# Variants of an antibody Fv against the mRNA interferase RelE/StbE

Target, RelE/StbE from Bacteroidota: MKIEFTKKFQKQVVKSADRATKKKLLDIIQQTQQANSLNNIRKLKKLKGYNNTYRIRLGDYRIGIYIQKDTVIFAAFDHRSDIYKYFP

Starting Fv: VH: QVQLVQSGAEVKKPGASVKVSCKAFGYTFTNYTDHWVRQAPGQGLEWVGWILVEAGDTNYAQKFQGRVTMTRDTSISTAYMELSRLRSDDTAVYYCARSLLFNNILDIWGQGTMVTVSS VL: DIQMTQSPSSVSASVGDRVTIACRASESIDNDLNWYQQRPGKAPQLLIYAASTRASGVPSRFSGSGSGTDFTLTINSLQPEDFATYYCQQDYTNHVTFGGGTKLEIK

The site was a mostly helical surface, with hydrophobic residues such as Phe9, Val13 and Leu26 alongside the basic Lys7, Lys11, Arg19 and Lys23. Ile3 and Phe5 lay in a strand. Target residues are written without a prefix, while the binder's carry H: (heavy chain) or L: (light chain) and are numbered sequentially along each chain. All structures and outcomes were computed, not measured. Each variant was compared with the working design, the best one up to that point.

## CDR-H1 and CDR-H2

Given phenylalanine in place of H:Asn31, the model expected diminished binding. This CDR-H1 asparagine had hydrogen-bonded to the backbone of Ile3 and rested against Phe5. A phenyl ring cannot make that bond, which may have mattered, but the variant could not be placed reliably.

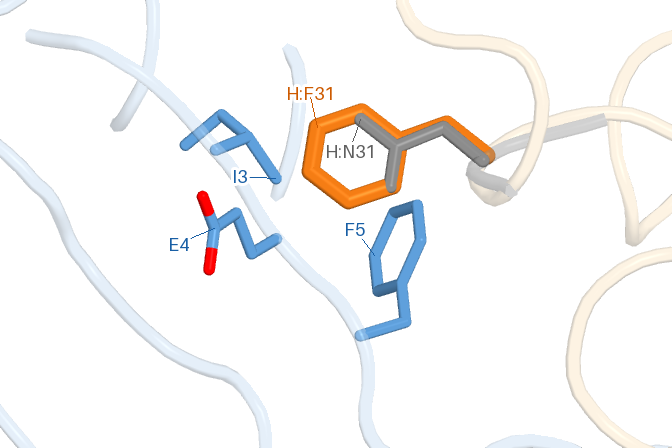
Phenylalanine (orange) in place of H:Asn31 (gray), laid onto the earlier design's pose, with target Ile3, Glu4 and Phe5 in blue. The close-ups each come from a single predicted structure, whose polar contacts are dashed; a bond that most other predictions lack is treated as absent in the text.

Carrying glutamine in place of H:Ala55, the binder was predicted to bind far worse than the working design. The CDR-H2 alanine had lain against Lys11, its backbone hydrogen-bonded to Gln10. So close an approach may leave little room for a long side chain, though no trustworthy structure was available to confirm crowding.

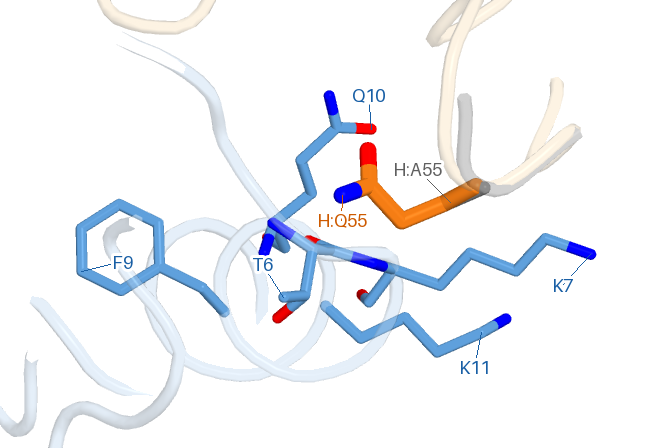
Glutamine in place of H:Ala55, laid onto the earlier design's pose, with target Lys7, Gln10 and Lys11.

Modeling suggested that, with serine in place of H:Asn31, the binder lost affinity. Its placement was again uncertain. Serine is polar but shorter, and may not have reached Ile3 or covered Phe5 as asparagine had. The starting Fv remained the working design.

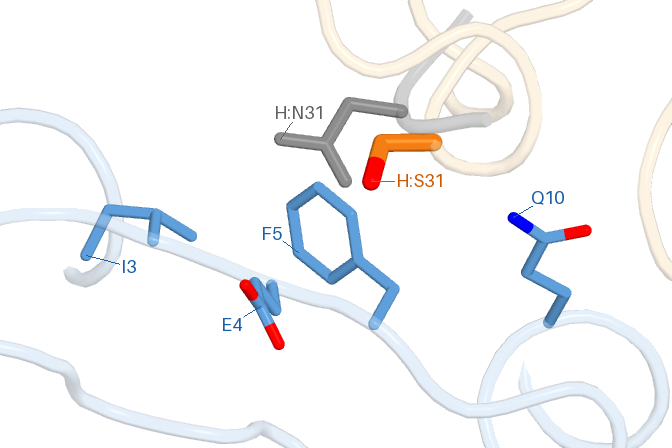
Serine in place of H:Asn31, with target Ile3, Phe5 and Gln10.

## Around the target's basic residues

Given asparagine in place of L:Tyr92, the model expected improved binding, and the mutation was kept. The CDR-L3 tyrosine had leaned on Arg19 and hydrogen-bonded to it through the backbone, whereas asparagine only grazed it. Elsewhere, a close approach between two positive charges, framework H:Arg72 and Lys7, disappeared. That relief may have helped, but the local contacts did not explain the gain.

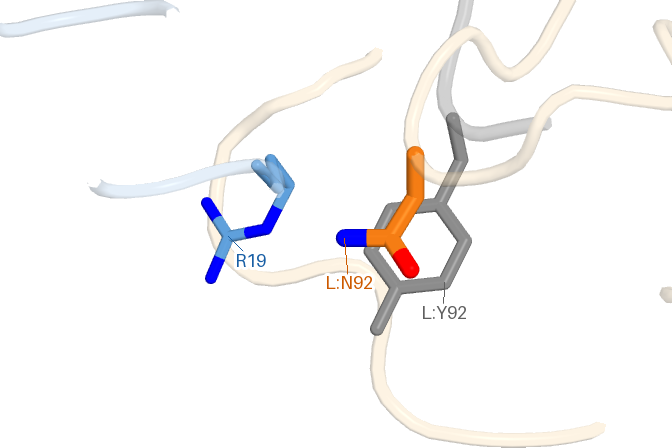
Asparagine in place of L:Tyr92, with target Arg19.

Carrying aspartate in place of H:Glu54 and leucine in place of H:Asn103, the binder was predicted to bind far worse than the working design. The glutamate had lain along Lys7 and Gln10, while the CDR-H3 asparagine had just brushed Leu26. One mutation shortened an acid and the other removed a polar group, but no dependable pose emerged and neither could be blamed alone.

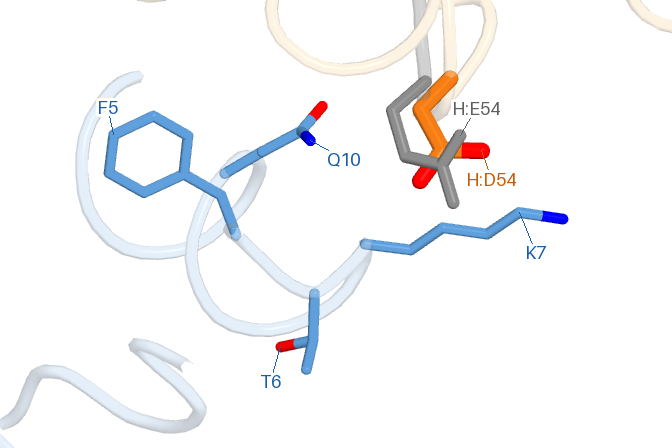
Aspartate in place of H:Glu54, with target Lys7 and Gln10.

Modeling suggested that glutamate in place of H:Asp57 cost the binder affinity. Both acids touched Lys11 from CDR-H2, but only aspartate formed a salt bridge with it. The extra methylene probably carried the charge out of position.

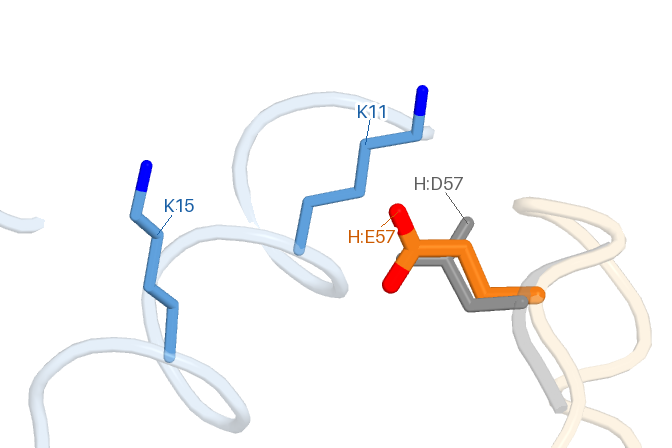
Glutamate in place of H:Asp57, with target Lys11 and Lys15.

## CDR-H3 and the surrounding loops

Given isoleucine in place of H:Leu101, the model expected greatly improved binding, and this became the working design. Leucine had contacted Phe5, Gln10 and Val13; isoleucine kept the first two and exchanged Val13 for Phe9. The two residues are equal in size, so the gain probably came from shape, with branching nearer the backbone suiting the loop or the surface beneath it.

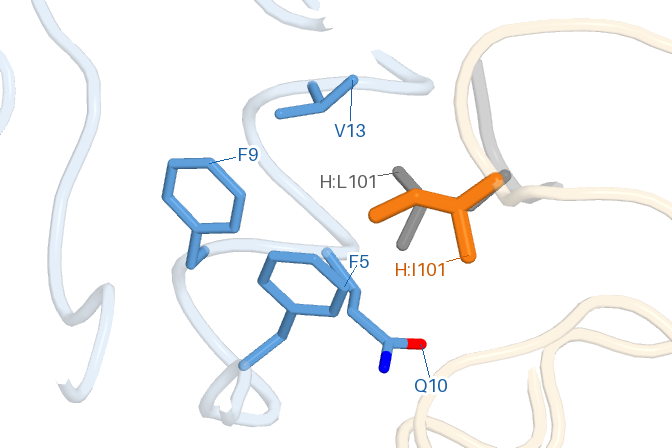
Isoleucine in place of H:Leu101, with target Phe5, Phe9, Gln10 and Val13.

Carrying asparagine in place of L:Asp32, the binder was predicted to bind much like the working design. The CDR-L1 aspartate had formed salt bridges with Arg19 and Lys23. The neutral amide stayed against Arg19 and hydrogen-bonded to Lys23, apparently an adequate substitute. Aspartate was retained.

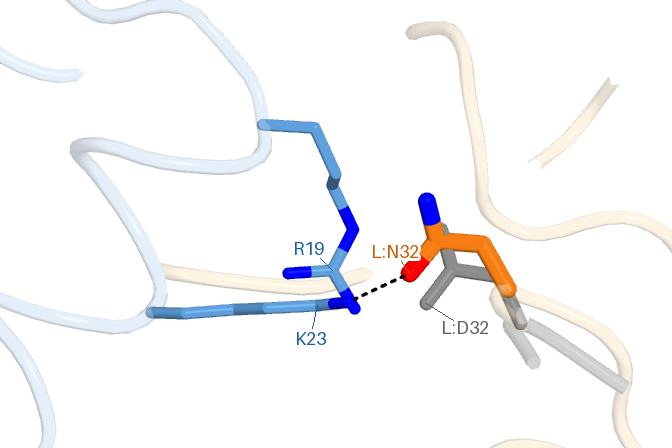
Asparagine in place of L:Asp32, with target Arg19 and Lys23.

Modeling suggested that, with leucine in place of H:Thr33 and methionine in place of H:Asp34, the binder gained affinity. Both were carried forward. Neither original CDR-H1 residue had made lasting contact with the target; afterward, leucine skimmed Val14 and methionine still made none.

Nearby, H:Leu52 gained contact with Lys11, H:Ala55 with Lys7 and H:Ile101 with Val13. H:Ile101 also left Phe5 and Phe9, and H:Asn31 lost its hydrogen bond to Ile3, so those contacts appeared dispensable here. The pair may have acted indirectly by reseating the loops, and the credit could not be divided between them.

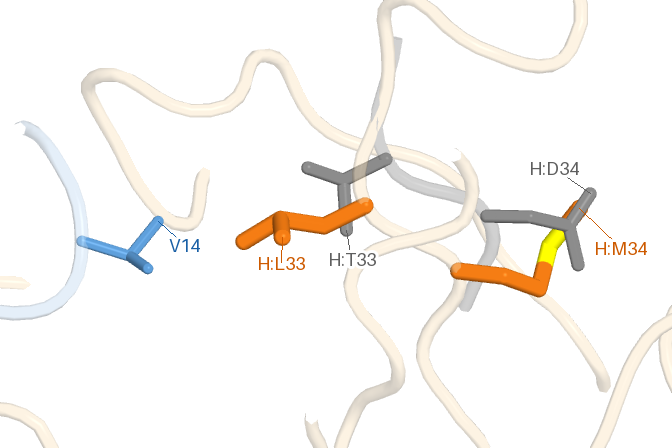
Leucine in place of H:Thr33 and methionine in place of H:Asp34, with target Val14.

Given valine in place of H:Ala55 and glutamate in place of L:Asp32, the model expected diminished binding. Valine touched Lys7 and Lys11 as alanine had, while glutamate preserved both salt bridges and added packing against Lys23. However, H:Leu52 lost Lys11. Extra bulk at H:55 may have nudged CDR-H2, consistent with the glutamine variant, but neither mutation was tested alone.

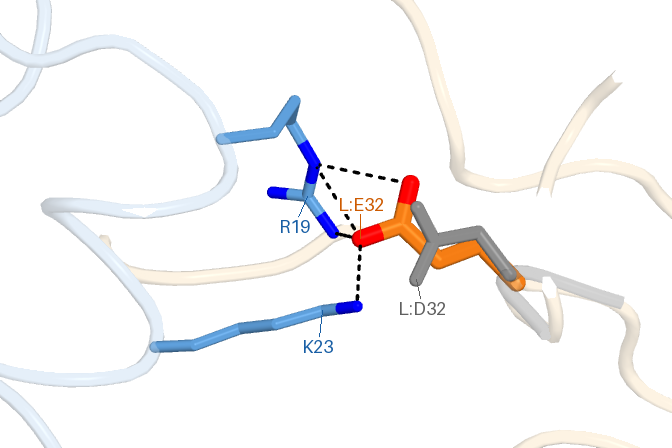
Glutamate in place of L:Asp32, with target Arg19 and Lys23.

## The hydrophobic patch and its Arg19 edge

Carrying tryptophan in place of H:Asn103, the binder was predicted to bind far worse than the working design. Asparagine had made only glancing contact with Arg19 and Leu26. The indole settled on Leu26, while H:Leu100 lost its hold on that residue. New contacts, from H:Asp57 to Lys11 and from L:Asn94 to the backbone of Val14, did not compensate. The large ring may have displaced a better-seated neighbor.

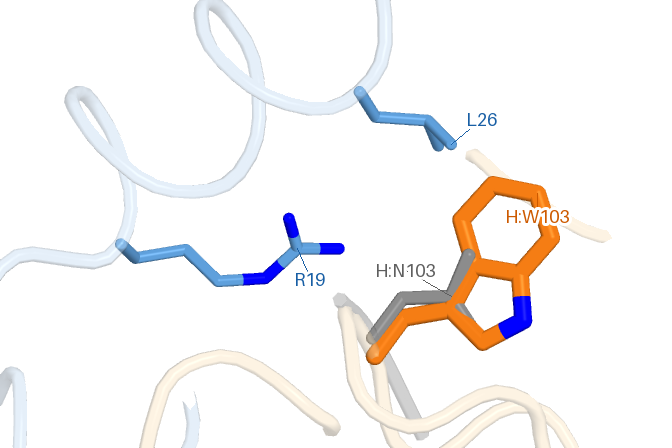
Tryptophan in place of H:Asn103, with target Arg19 and Leu26.

Modeling suggested that, with phenylalanine in place of H:Ile101, the binder lost affinity. The ring kept isoleucine's contacts with Gln10 and Val13 and added Phe5, Phe9 and Val14. H:Asn31 also gained hydrogen bonds to the backbone of Ile3 and Phe5, and H:Phe102 reached Lys22. Yet H:Trp50 came away from Val14, and H:Leu52 from Gln10 and Lys11. The larger side chain seemed to win its contacts at the expense of CDR-H2.

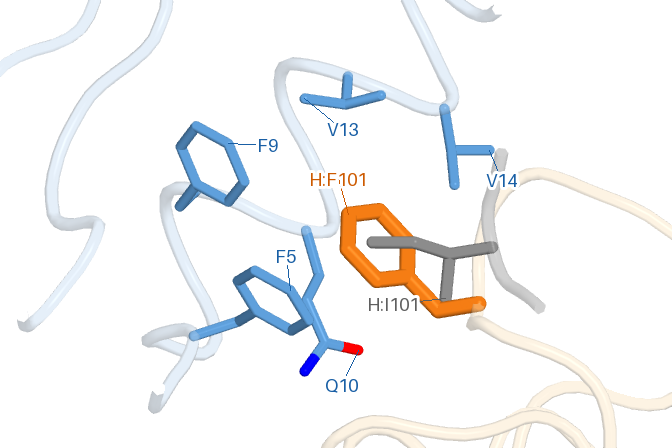
Phenylalanine in place of H:Ile101, with target Phe5, Phe9, Gln10, Val13 and Val14.

Given methionine in place of H:Phe102, the model expected weaker binding. Phenylalanine had spanned Phe5, Phe9, Val13, Leu25, Leu26 and Ile29. Methionine preserved the backbone hydrogen bond to Arg19 but covered only Leu26 and Ile29. A slender, flexible chain apparently could not fill the patch as the flat ring had.

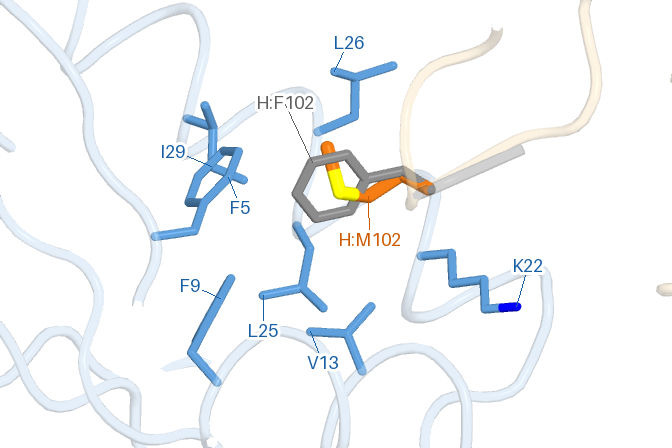
Methionine in place of H:Phe102, with target Phe5, Phe9, Val13, Leu25, Leu26 and Ile29.

Carrying methionine in place of H:Ile101 and tryptophan in place of H:Phe102, the binder was predicted to bind far worse than the working design. Methionine held Gln10 but lost Val13. Tryptophan kept Phe5, Leu26 and Ile29 and added Lys22, but gave up Phe9, Val13, Leu25 and the backbone bond to Arg19. H:Leu100 also left Leu26. The loop seemed to fit less snugly, though the two mutations' effects could not be separated.

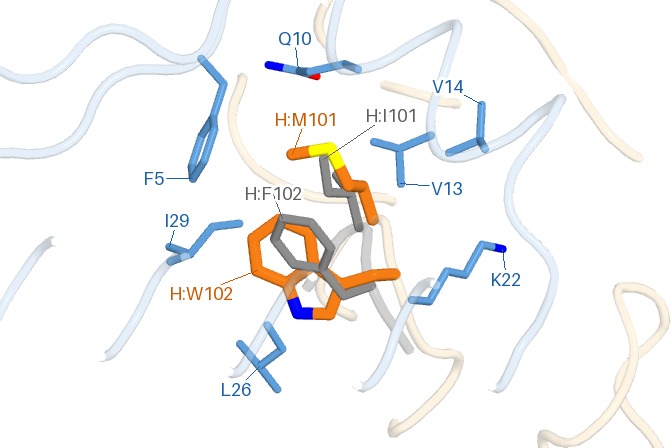
Methionine in place of H:Ile101 and tryptophan in place of H:Phe102, with target Phe5, Gln10, Val13, Lys22, Leu26 and Ile29.

Modeling suggested that, with asparagine in place of L:Asp32 in the current working design, the binder roughly retained its affinity. As before, the salt bridges gave way to a hydrogen bond with Lys23 while packing against Arg19 persisted. This time H:Phe102 also lost its backbone bond to Arg19, at no evident cost. The mutation was not adopted.

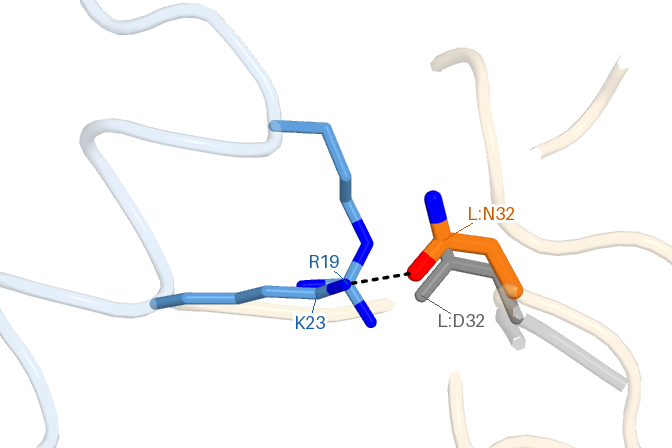
Asparagine in place of L:Asp32, shown with target Arg19 and Lys23.

## The whole interface

The best design combined asparagine in place of L:Tyr92, isoleucine in place of H:Leu101, leucine in place of H:Thr33 and methionine in place of H:Asp34. It was predicted to bind far better than the starting Fv, and its interface was modeled with confidence.

Final Fv: VH: QVQLVQSGAEVKKPGASVKVSCKAFGYTFTNYLMHWVRQAPGQGLEWVGWILVEAGDTNYAQKFQGRVTMTRDTSISTAYMELSRLRSDDTAVYYCARSLIFNNILDIWGQGTMVTVSS VL: DIQMTQSPSSVSASVGDRVTIACRASESIDNDLNWYQQRPGKAPQLLIYAASTRASGVPSRFSGSGSGTDFTLTINSLQPEDFATYYCQQDNTNHVTFGGGTKLEIK

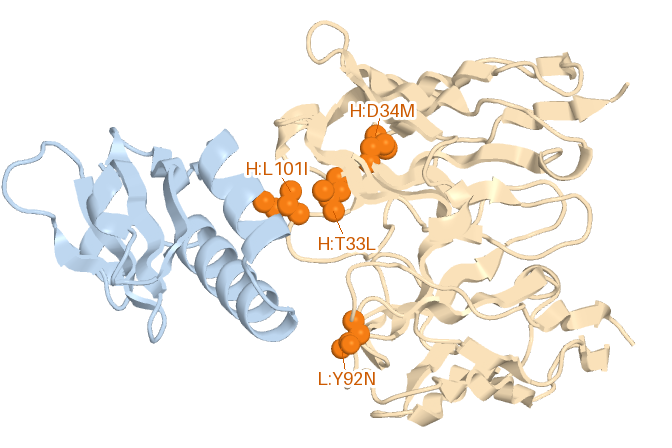
The whole final complex, with the target pale blue, the binder pale orange and the side chains that differ from the start as orange spheres.

The predictions favored a hydrophobic CDR-H3 at the center of the interface: phenylalanine at H:102 across the nonpolar patch, compact, branched isoleucine at H:101, and H:Leu100 undisturbed on Leu26. Around it, they favored asparagine at H:31 beside Phe5, a small alanine at H:55, and a short acid at H:57 paired with Lys11, with H:Trp50 and H:Leu52 seated on Val14. Leucine and methionine at H:33 and H:34 were favored as a pair.

On the light chain, L:Asn31, L:Asp32 and L:Asp91 met the basic edge formed by Arg19 and Lys23. An acid or its amide served about equally at L:32, and asparagine was preferred to tyrosine at L:92.

The predictions disfavored a longer acid at H:57, methionine at H:102, and added bulk at H:55, H:101 or H:103, where a larger side chain could come at the cost of a neighbor's contacts.